# Editing a minibinder against an FCD domain protein

The target is an FCD domain protein from Eubacteriales.

Target sequence: MQLENRNDSAYTIVKKFIIYENCTPGEAISEAKIQMKYPAFSQKAIRDAFLLLENESLILRQFRKGYRIAHISPRRLQDVYEIRQILEPYALEKGMQNIDRSWLLETRKKFVTICTSPVQESRELVELDNEFHMVLIASLNNQYAVKSLASSLDYLTLVRMYMLEQNRKYRPRHQEHTDMIDAILKNDRQKAVQLMSEHLDESYQQVLRRVLSIL

Starting binder: MARVRISFKDGESAPLEASPDAIDRALNREAAERVKRVAREWAASGERTRWVVGPLPGYGLVTVDFERVD

Modelled complex:
């Protein structure tokens, strides 16, 4: 008896819209306009999606009803990277042996292609980066770690997609990912942990620099 | 006897026999090929239990748990 493919919930669809569809941080977003955009979902499903997104602080309640998209906050970015530094090197230390090796090889090829291509940062590259880090945290087999990182990366991605819209000439650093994957594949745990910590430090400085340039 | 269980974001499958035919019946083609590859690696390892995490086409990020039972 075949397992059914997973369909996206209203929550997932609205979250993807907020993060990836050129929404402006701090601007209003309404259940009614989202309902018109996704008429296949019930009014209740959209309302429940907004409550979940508010609980994750990706949208903020305006007054008694209505919402706005989370604003860009350098302090919240700092908090995100503090959690990433706590969780992601630890995930490699404890769980890197649990990562699907075929997926690591496929993903390494994608990062090599990016590094040797004239392609600039894009939604596809941001999504690949997020997938990579989410698989690493999932290797802990700990739902609290996964939920914590997912919430943090959702906010970071909202900011990164907005920065990408503002400056398409930015060239992200993805070369470090192939080095991390190689360390994982060689079972070089100390090197994998070190590379992740260094990557997170550099990533934070780059994101912060870009954010401050547009504030 | 060998079993596999697939855990999703907030749910999990019933345990399946960890055989190519059972996996092919349980999953779409692309996902089944990935799980069968991991099952072969696990079978060759001799380990009593193993779990592996990664994205499965059509199912998102999953944990795949193998075990041998008496």
């Amino acid at each position: 008896m075949q397992l059914e493919n997973r369909n996206d919930s209203a929550y997932t669809i609205v979250k993807k819209f907020i993060i990836y569809e050129n929404c402006t941080p701090g601007e209003a977003i309404s259940e009614a306009k989202i309902q018109m955009k996704y008429p296949a979902f019930s009014q209740k499903a959209i309302r429940d999606a907004f409550l979940l997104l508010e609980n994750e602080s990706l949208i903020l309640r305006q007054f008694r009803k209505g919402y706005r998209i989370a604003h860009i906050s350098p302090r919240r970015l700092q908090d995100v990277y503090e959690i990433r530094q706590i969780l992601e090197p630890y995930a490699l230390e404890k769980g890197m042996q649990n990562i699907d090796r075929s997926w690591l090889l496929e993903t390494r090829k994608k990062f090599v292609t990016i590094c040797t291509s004239p392609v600039q940062e894009s939604r596809e590259l941001v999504e690949l980066d997020n997938e990579f880090h989410m698989v690493l945290i999932a290797s802990l087999n700990n739902q609290y770690a996964v939920k914590s990182l997912a919430s943090s990366l959702d906010y970071l991605t909202l900011v990164r997609m907005y920065m990408l819209e503002q400056n398409r000439k930015y060239r992200p650093r993805h070369q470090e990912h192939t080095d991390m994957i190689d360390a994982i594949l060689k079972n070089d745990r100390q090197k994998a942990v070190q590379l992740m910590s260094e990557h997170l430090d550099e990533s934070y400085q780059q994101v912060l620099r870009r954010v401050l340039s547009i504030l | 006897m060998a079993r596999v269980r697939i855990s999703f974001k907030d749910g999990e499958s019933a345990p399946l026999e960890a055989s190519p035919d059972a996996i092919d019946r349980a999953l779409n083609r692309e996902a089944a090929e990935r799980v069968k590859r991991v099952a072969r690696e696990w079978a060759a390892s001799g380990e009593r239990t193993r779990w592996v995490v990664g994205p499965l086409p059509g199912y998102g990020l999953v944990t795949v748990d193998f075990e041998r039972v008496d």

All structures and outcomes here are computed predictions, and none has been tested experimentally.

## The binder's first loop and third strand

Step 1 changes binder Lys9 to Pro and Trp51 to Arg. Lys9 has no lasting target contact, while Trp51, on the third strand, rests against target Asn98 and Asn141. Bearing these edits, the binder is predicted to bind more strongly and becomes the incumbent. Arg51 keeps both contacts, and although Pro9 finds no partner, nearby binder Glu12 gains a salt bridge to target Arg6. Proline may stiffen the loop and arginine may suit the polar asparagines, but their effects cannot be separated.

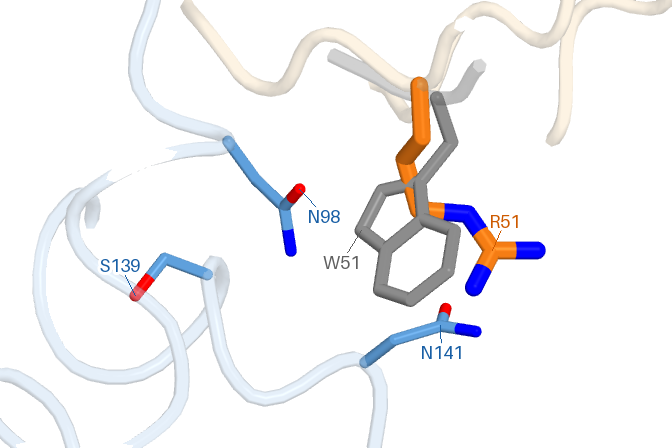
Binder Trp51 to Arg beside target Asn98, Ser139 and Asn141, with the old side chain gray, the new one orange and target residues blue. Each close-up shows one of several predicted models, with close polar atoms joined by dashes; the text goes by what most predictions agree on, which may be fewer bonds.

Step 2 changes binder Phe8 to Asp and Pro55 to Met. Phe8 lies against target Leu3 and Arg6, and Pro55 against target Trp103, Glu131 and Val135. Next to the incumbent, this variant is predicted to bind worse and is dropped. Met55 keeps the same neighbors, while Asp8 pairs with Arg6 and touches target Met1 but leaves Leu3. Lost nonpolar cover on Leu3 or lost rigidity at position 55 could be responsible.

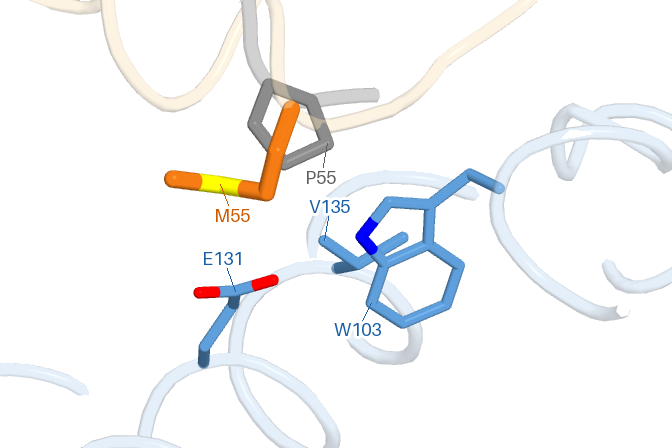
Binder Pro55 to Met beside target Trp103, Glu131 and Val135.

Step 3 changes binder Phe8 to His and Arg37 to Glu. Phe8 contacts target Leu3 and Arg6, and Arg37, on the second helix, contacts target Ser102. For the binder carrying both, predicted association is favored over the incumbent, so both carry forward. His8 keeps those partners and hydrogen-bonds to the backbone of target Glu4, while Glu37 makes no lasting contact. Binder Pro9 now reaches target Ala138 and Val146. A ring that can also hydrogen-bond plausibly suits this site, though Glu37 may contribute.

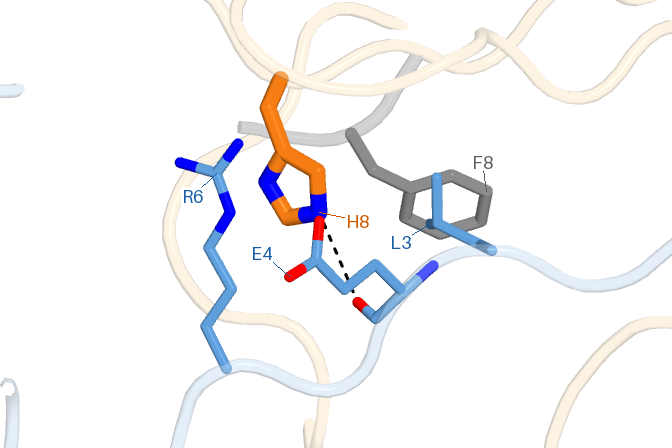
Binder Phe8 to His beside target Leu3, Glu4 and Arg6.

Step 4 changes binder Glu12 to Ser, Thr63 to Gln and Asp65 to Glu. In the incumbent, Glu12 forms a salt bridge with target Lys147, and the two fourth-strand residues have no steady partners. The predicted verdict is neutral, so the incumbent stays. Ser12 only grazes target Arg6, and Gln63 target Asn141. The salt bridge seems dispensable, perhaps offset by new contacts such as binder Asp10 against target Val146.

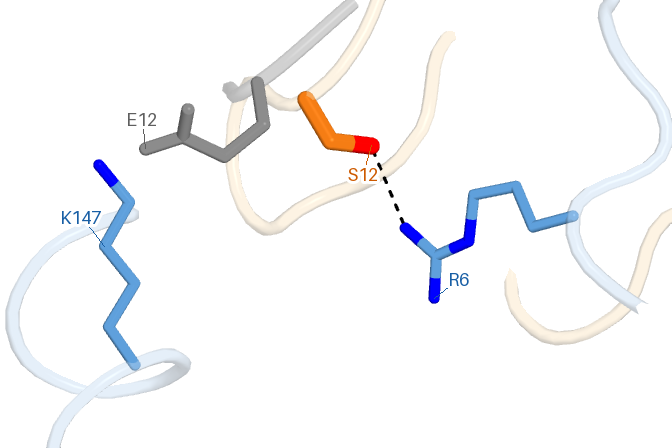
Binder Glu12 to Ser with target Arg6 and Lys147.

## The binder's sheet and its surroundings

Step 5 changes binder Leu16 to Glu, Val53 to Gln and Tyr59 to Trp. Leu16 touches target Met1 and Leu3, and Tyr59 also meets Leu3. Val53 makes backbone hydrogen bonds with target Asn98 and Asp100 and sits against Ala138 and Ser139. Bearing these edits, the binder is predicted to bind far less strongly and is discarded. It cannot be placed reliably on the target, so any harm from making two nonpolar contact residues polar remains conjecture.

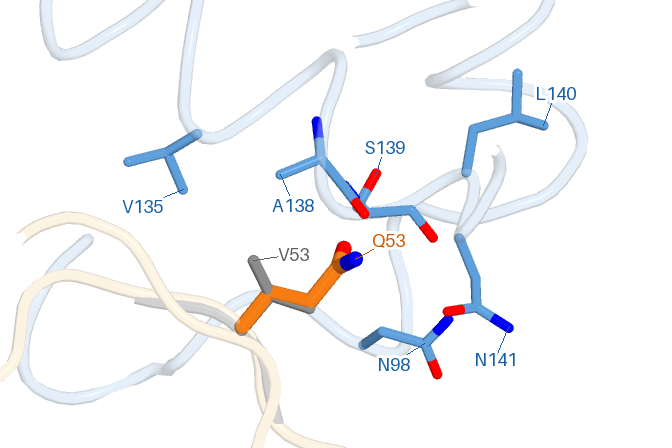
Binder Val53 to Gln, overlaid on the incumbent's pose, near target Asn98, Ala138 and Ser139.

Step 6 changes binder Ser13 to His, Arg51 to Ala and Gly54 to Met. Ser13 hydrogen-bonds to target Glu4 and Arg6, Arg51 meets target Asn98 and Asn141, and Gly54 skims target Asp100 and Val135. Next to the incumbent, the variant is predicted to bind far worse and is dropped. His13 bonds instead to the backbone of target Gln2 and Leu3, Met54 contacts Asp100, and Ala51 scarcely reaches Asn98. Lost packing at position 51 and a rearranged loop are both plausible costs.

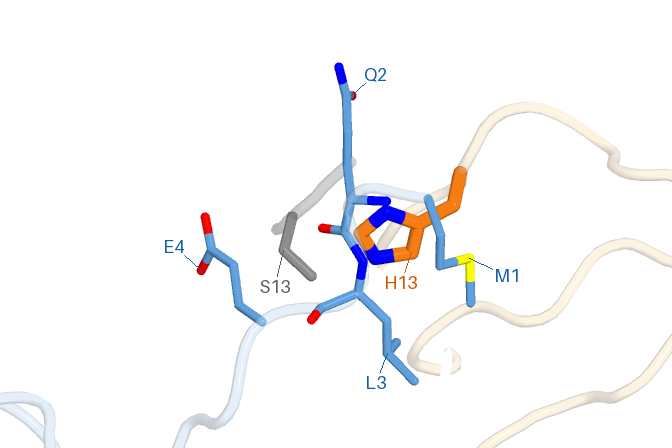
Binder Ser13 to His near target Met1 through Glu4, with the incumbent overlaid on the new pose.

Step 7 changes binder Val4 to Ile in the first strand and Glu41 to Arg in the second helix. Neither original residue steadily touches the target. For this binder, predicted association is on par with the incumbent, which stays. Ile4 remains out of contact and Arg41 just brushes target Ser102, suggesting that both are peripheral.

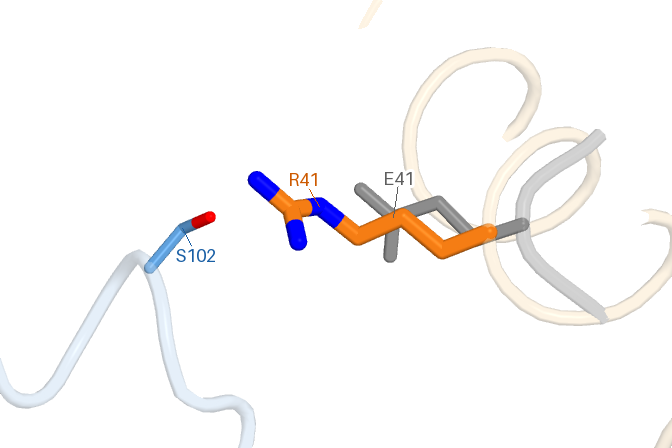
Binder Glu41 to Arg near target Ser102.

Step 8 changes binder Gly11 to Leu and Val53 to His. Gly11 lightly touches target Gln143, while Val53 bonds to the backbone of target Asn98 and Asp100. The predicted verdict is a large loss, and neither edit is kept. The binder adopts a different pose, with Leu11 against target Arg209, Leu212 and Ser213 and His53 disengaged. Histidine may not fit valine's site, or the added leucine may favor another surface.

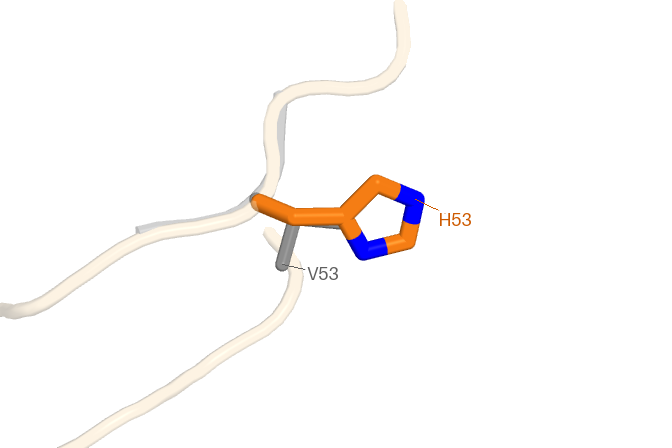
Binder Val53 to His, with the incumbent overlaid on the new pose and no target residue close enough to draw.

## Around the target's N-terminus and Val146

Step 9 changes binder Leu16 to Phe and Ala26 to Ser. Leu16, on the second strand, contacts target Met1 and Leu3, and Ala26, on the first helix, skims the target's first three residues. Bearing these edits, the binder is expected to bind far less strongly and is set aside. Phe16 loses both contacts, Ser26 only grazes Met1, and the binder's loop loses bonds to target Glu4 and Lys147. The pair may disturb how the target's N-terminus settles onto the binder.

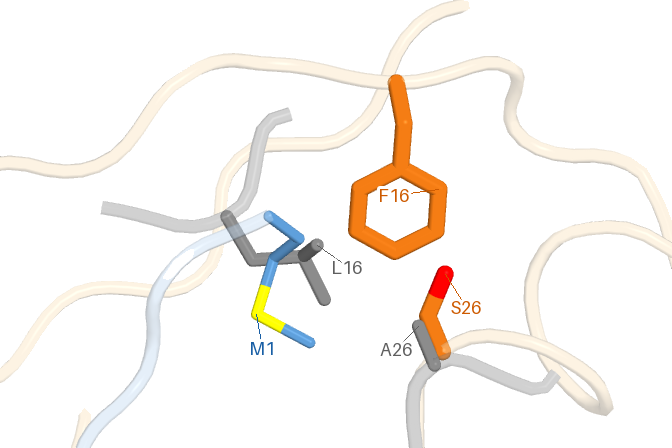
Binder Leu16 to Phe and Ala26 to Ser near target Met1, with the incumbent overlaid on the new pose.

Step 10 changes binder His8 to Phe and Pro9 to Glu. His8 engages target Leu3, Glu4 and Arg6, and Pro9 covers target Ala138 and Val146. Next to the incumbent, the variant is predicted to bind worse and is dropped. Phe8 retains only Arg6, and Glu9 has no steady partner. A charge probably suits that nonpolar patch poorly, and the lost histidine hydrogen bond may add to the cost.

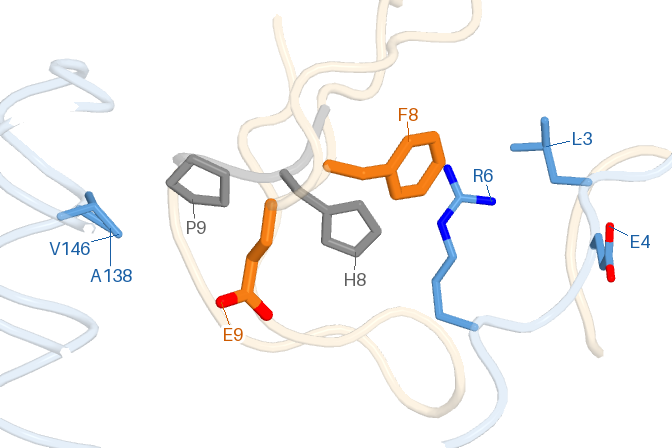
Binder His8 to Phe and Pro9 to Glu with target Leu3, Glu4, Arg6, Ala138 and Val146.

Step 11 changes binder Glu12 to Trp, Ser13 to Asp and Val52 to His. On the target, Glu12 pairs with Lys147, Ser13 bonds to Glu4 and Arg6, and Val52 leans on Asp100. For this binder, predicted association is strongly disfavored relative to the incumbent, which stays. No dependable pose emerges, so contacts cannot explain the result.

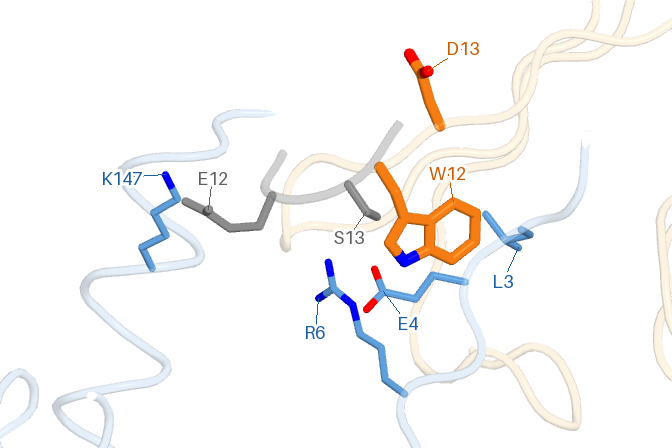
Binder Glu12 to Trp and Ser13 to Asp, overlaid on the incumbent's pose, with target Leu3, Glu4, Arg6 and Lys147.

Step 12 changes binder Pro9 to Lys and Arg51 to Ala. Pro9 sits on target Ala138 and Val146, and Arg51 on target Asn98 and Asn141. The predicted verdict is a large loss, and the edits are discarded. The binder's placement is uncertain, but weakening two contact patches together is a plausible cause.

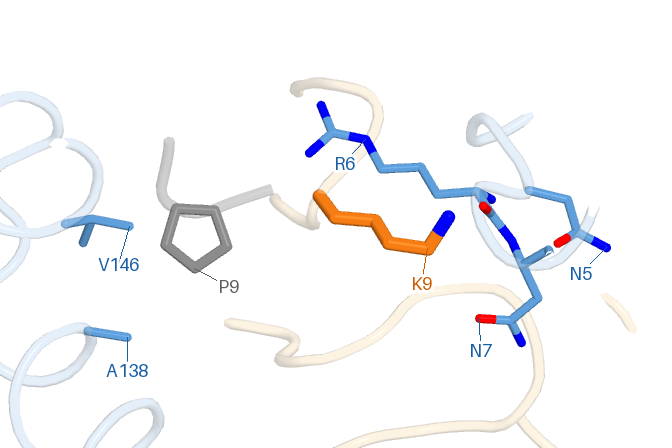
Binder Pro9 to Lys, overlaid on the incumbent's pose, near target Arg6, Ala138 and Val146.

Step 13 changes binder His8 to Pro and Asp10 to Pro. His8 contacts target Leu3, Glu4 and Arg6, and Asp10 forms a salt bridge with that arginine. Bearing these edits, the binder is predicted to bind less strongly and is dropped. Pro10 meets target Gln143, but Pro8 has no lasting contact and Pro9 leaves its patch. Three consecutive prolines may constrain the loop unfavorably while removing its partners for Arg6.

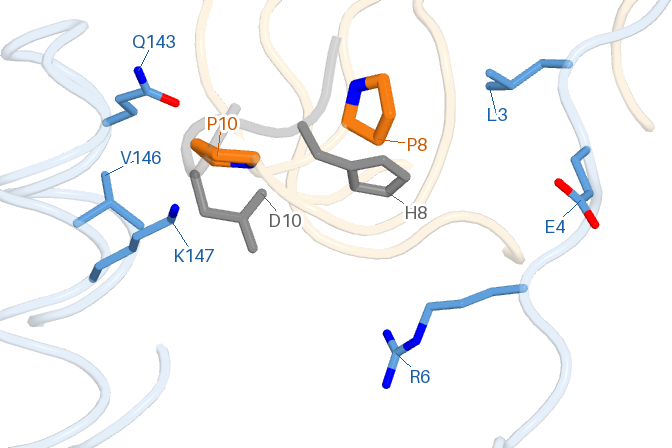
Binder His8 to Pro and Asp10 to Pro with target Leu3, Glu4, Arg6 and Gln143.

Step 14 changes binder Leu16 to Ala, Ala26 to Ile and Val62 to Ile. Leu16 contacts target Met1 and Leu3, while the other two only graze that segment. Next to the incumbent, the variant is predicted to bind about equally well and is not adopted. Ala16 and Ile62 touch Leu3, and Ile26 rests on target Gln2 and makes a backbone hydrogen bond with Leu3. The larger isoleucines may compensate for the smaller alanine.

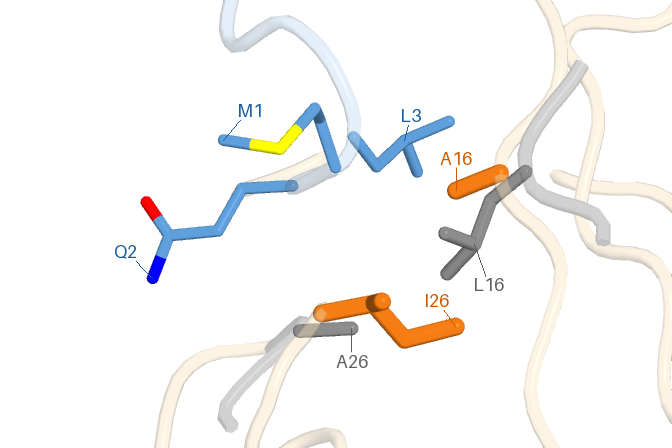
Binder Leu16 to Ala and Ala26 to Ile beside target Met1, Gln2 and Leu3.

Step 15 changes binder Pro9 to Ser, Leu16 to Tyr and Arg25 to Gly. On the target, Pro9 covers Ala138 and Val146, Leu16 meets Met1 and Leu3, and Arg25 brushes Gln2. For this binder, predicted association is on par with the incumbent, which stays. Ser9 touches its patch lightly, Tyr16 keeps both partners, and the Gly25 backbone bonds to Gln2. In this combination, a small uncharged residue at position 9 and a ring at position 16 appear tolerable.

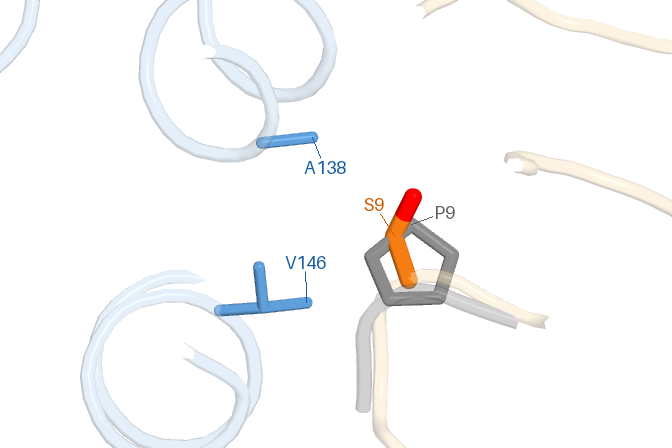
Binder Pro9 to Ser beside target Ala138 and Val146.

Step 16 changes binder Ile6 to Leu, Pro9 to Arg and Leu61 to Val. On the target, Ile6 touches Leu3, Pro9 touches Ala138 and Val146, and Leu61 spans Met134, Val135 and Ala138. The predicted verdict is a large loss, and nothing is kept. Leu6 scarcely reaches Leu3, Val61 loses Ala138, and Arg9 lies near target Lys15. Charge repulsion and thinner packing may both contribute.

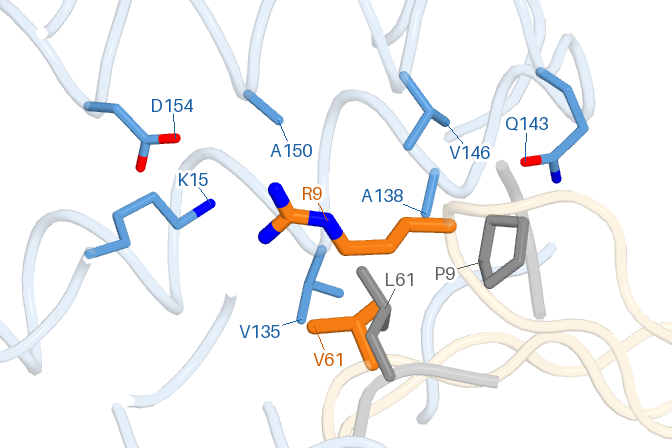
Binder Pro9 to Arg and Leu61 to Val with target Lys15, Val135, Ala138 and Val146.

Step 17 changes binder Glu12 to Ser, Val38 to Leu and Trp42 to Phe. Glu12 pairs with target Lys147, while the two second-helix residues have no steady target contact. Bearing these edits, the binder is predicted to bind more strongly and becomes the incumbent. Ser12 hydrogen-bonds to target Arg6, binder Ser13 gives up its hydrogen bonds, and Leu38 and Phe42 stay off the interface. Since Ser12 also appears in the neutral step 4, the helix edits may help, perhaps through internal packing. Contacts alone do not explain the gain.

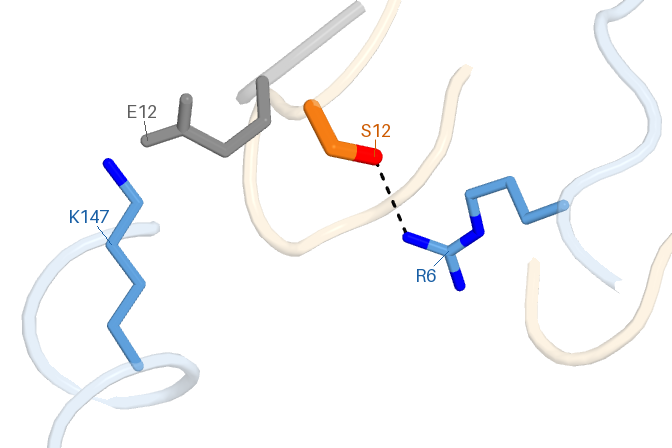
Binder Glu12 to Ser with target Arg6 and Lys147.

## The whole interface

The best design combines steps 1, 3 and 17, carrying His8, Pro9, Ser12, Glu37, Leu38, Phe42 and Arg51. It is predicted to bind far better than the starting binder.

Final binder: MARVRISHPDGSSAPLEASPDAIDRALNREAAERVKELAREFAASGERTRRVVGPLPGYGLVTVDFERVD

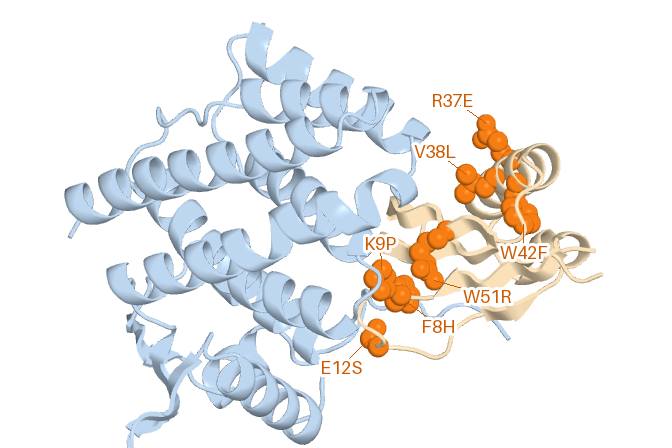
The final complex, with the target pale blue, the binder pale orange and side chains that differ from the start as orange spheres.

The predictions favor a binder whose third strand pairs with the backbone of target Asn98 and Asp100 through a compact, nonpolar Val53. Around it, binder Val52 meets Asp100, a long Arg51 reaches target Asn98 and Asn141, and nonpolar Pro55 and Leu61 cover the surface formed by target Trp103, Met134, Val135 and Ala138.

In the binder's first loop, they favor a small, uncharged residue such as Pro9 against target Ala138 and Val146, with polar His8, Asp10 and Ser12 around target Arg6. Binder Ile6 and Tyr59 provide hydrophobic cover for target Leu3.

They disfavor binders with a charge at position 9, larger polar residues at 53, alanine at 51 or a run of prolines in the loop. Each of these is tried only alongside other edits, so each caution remains an inference.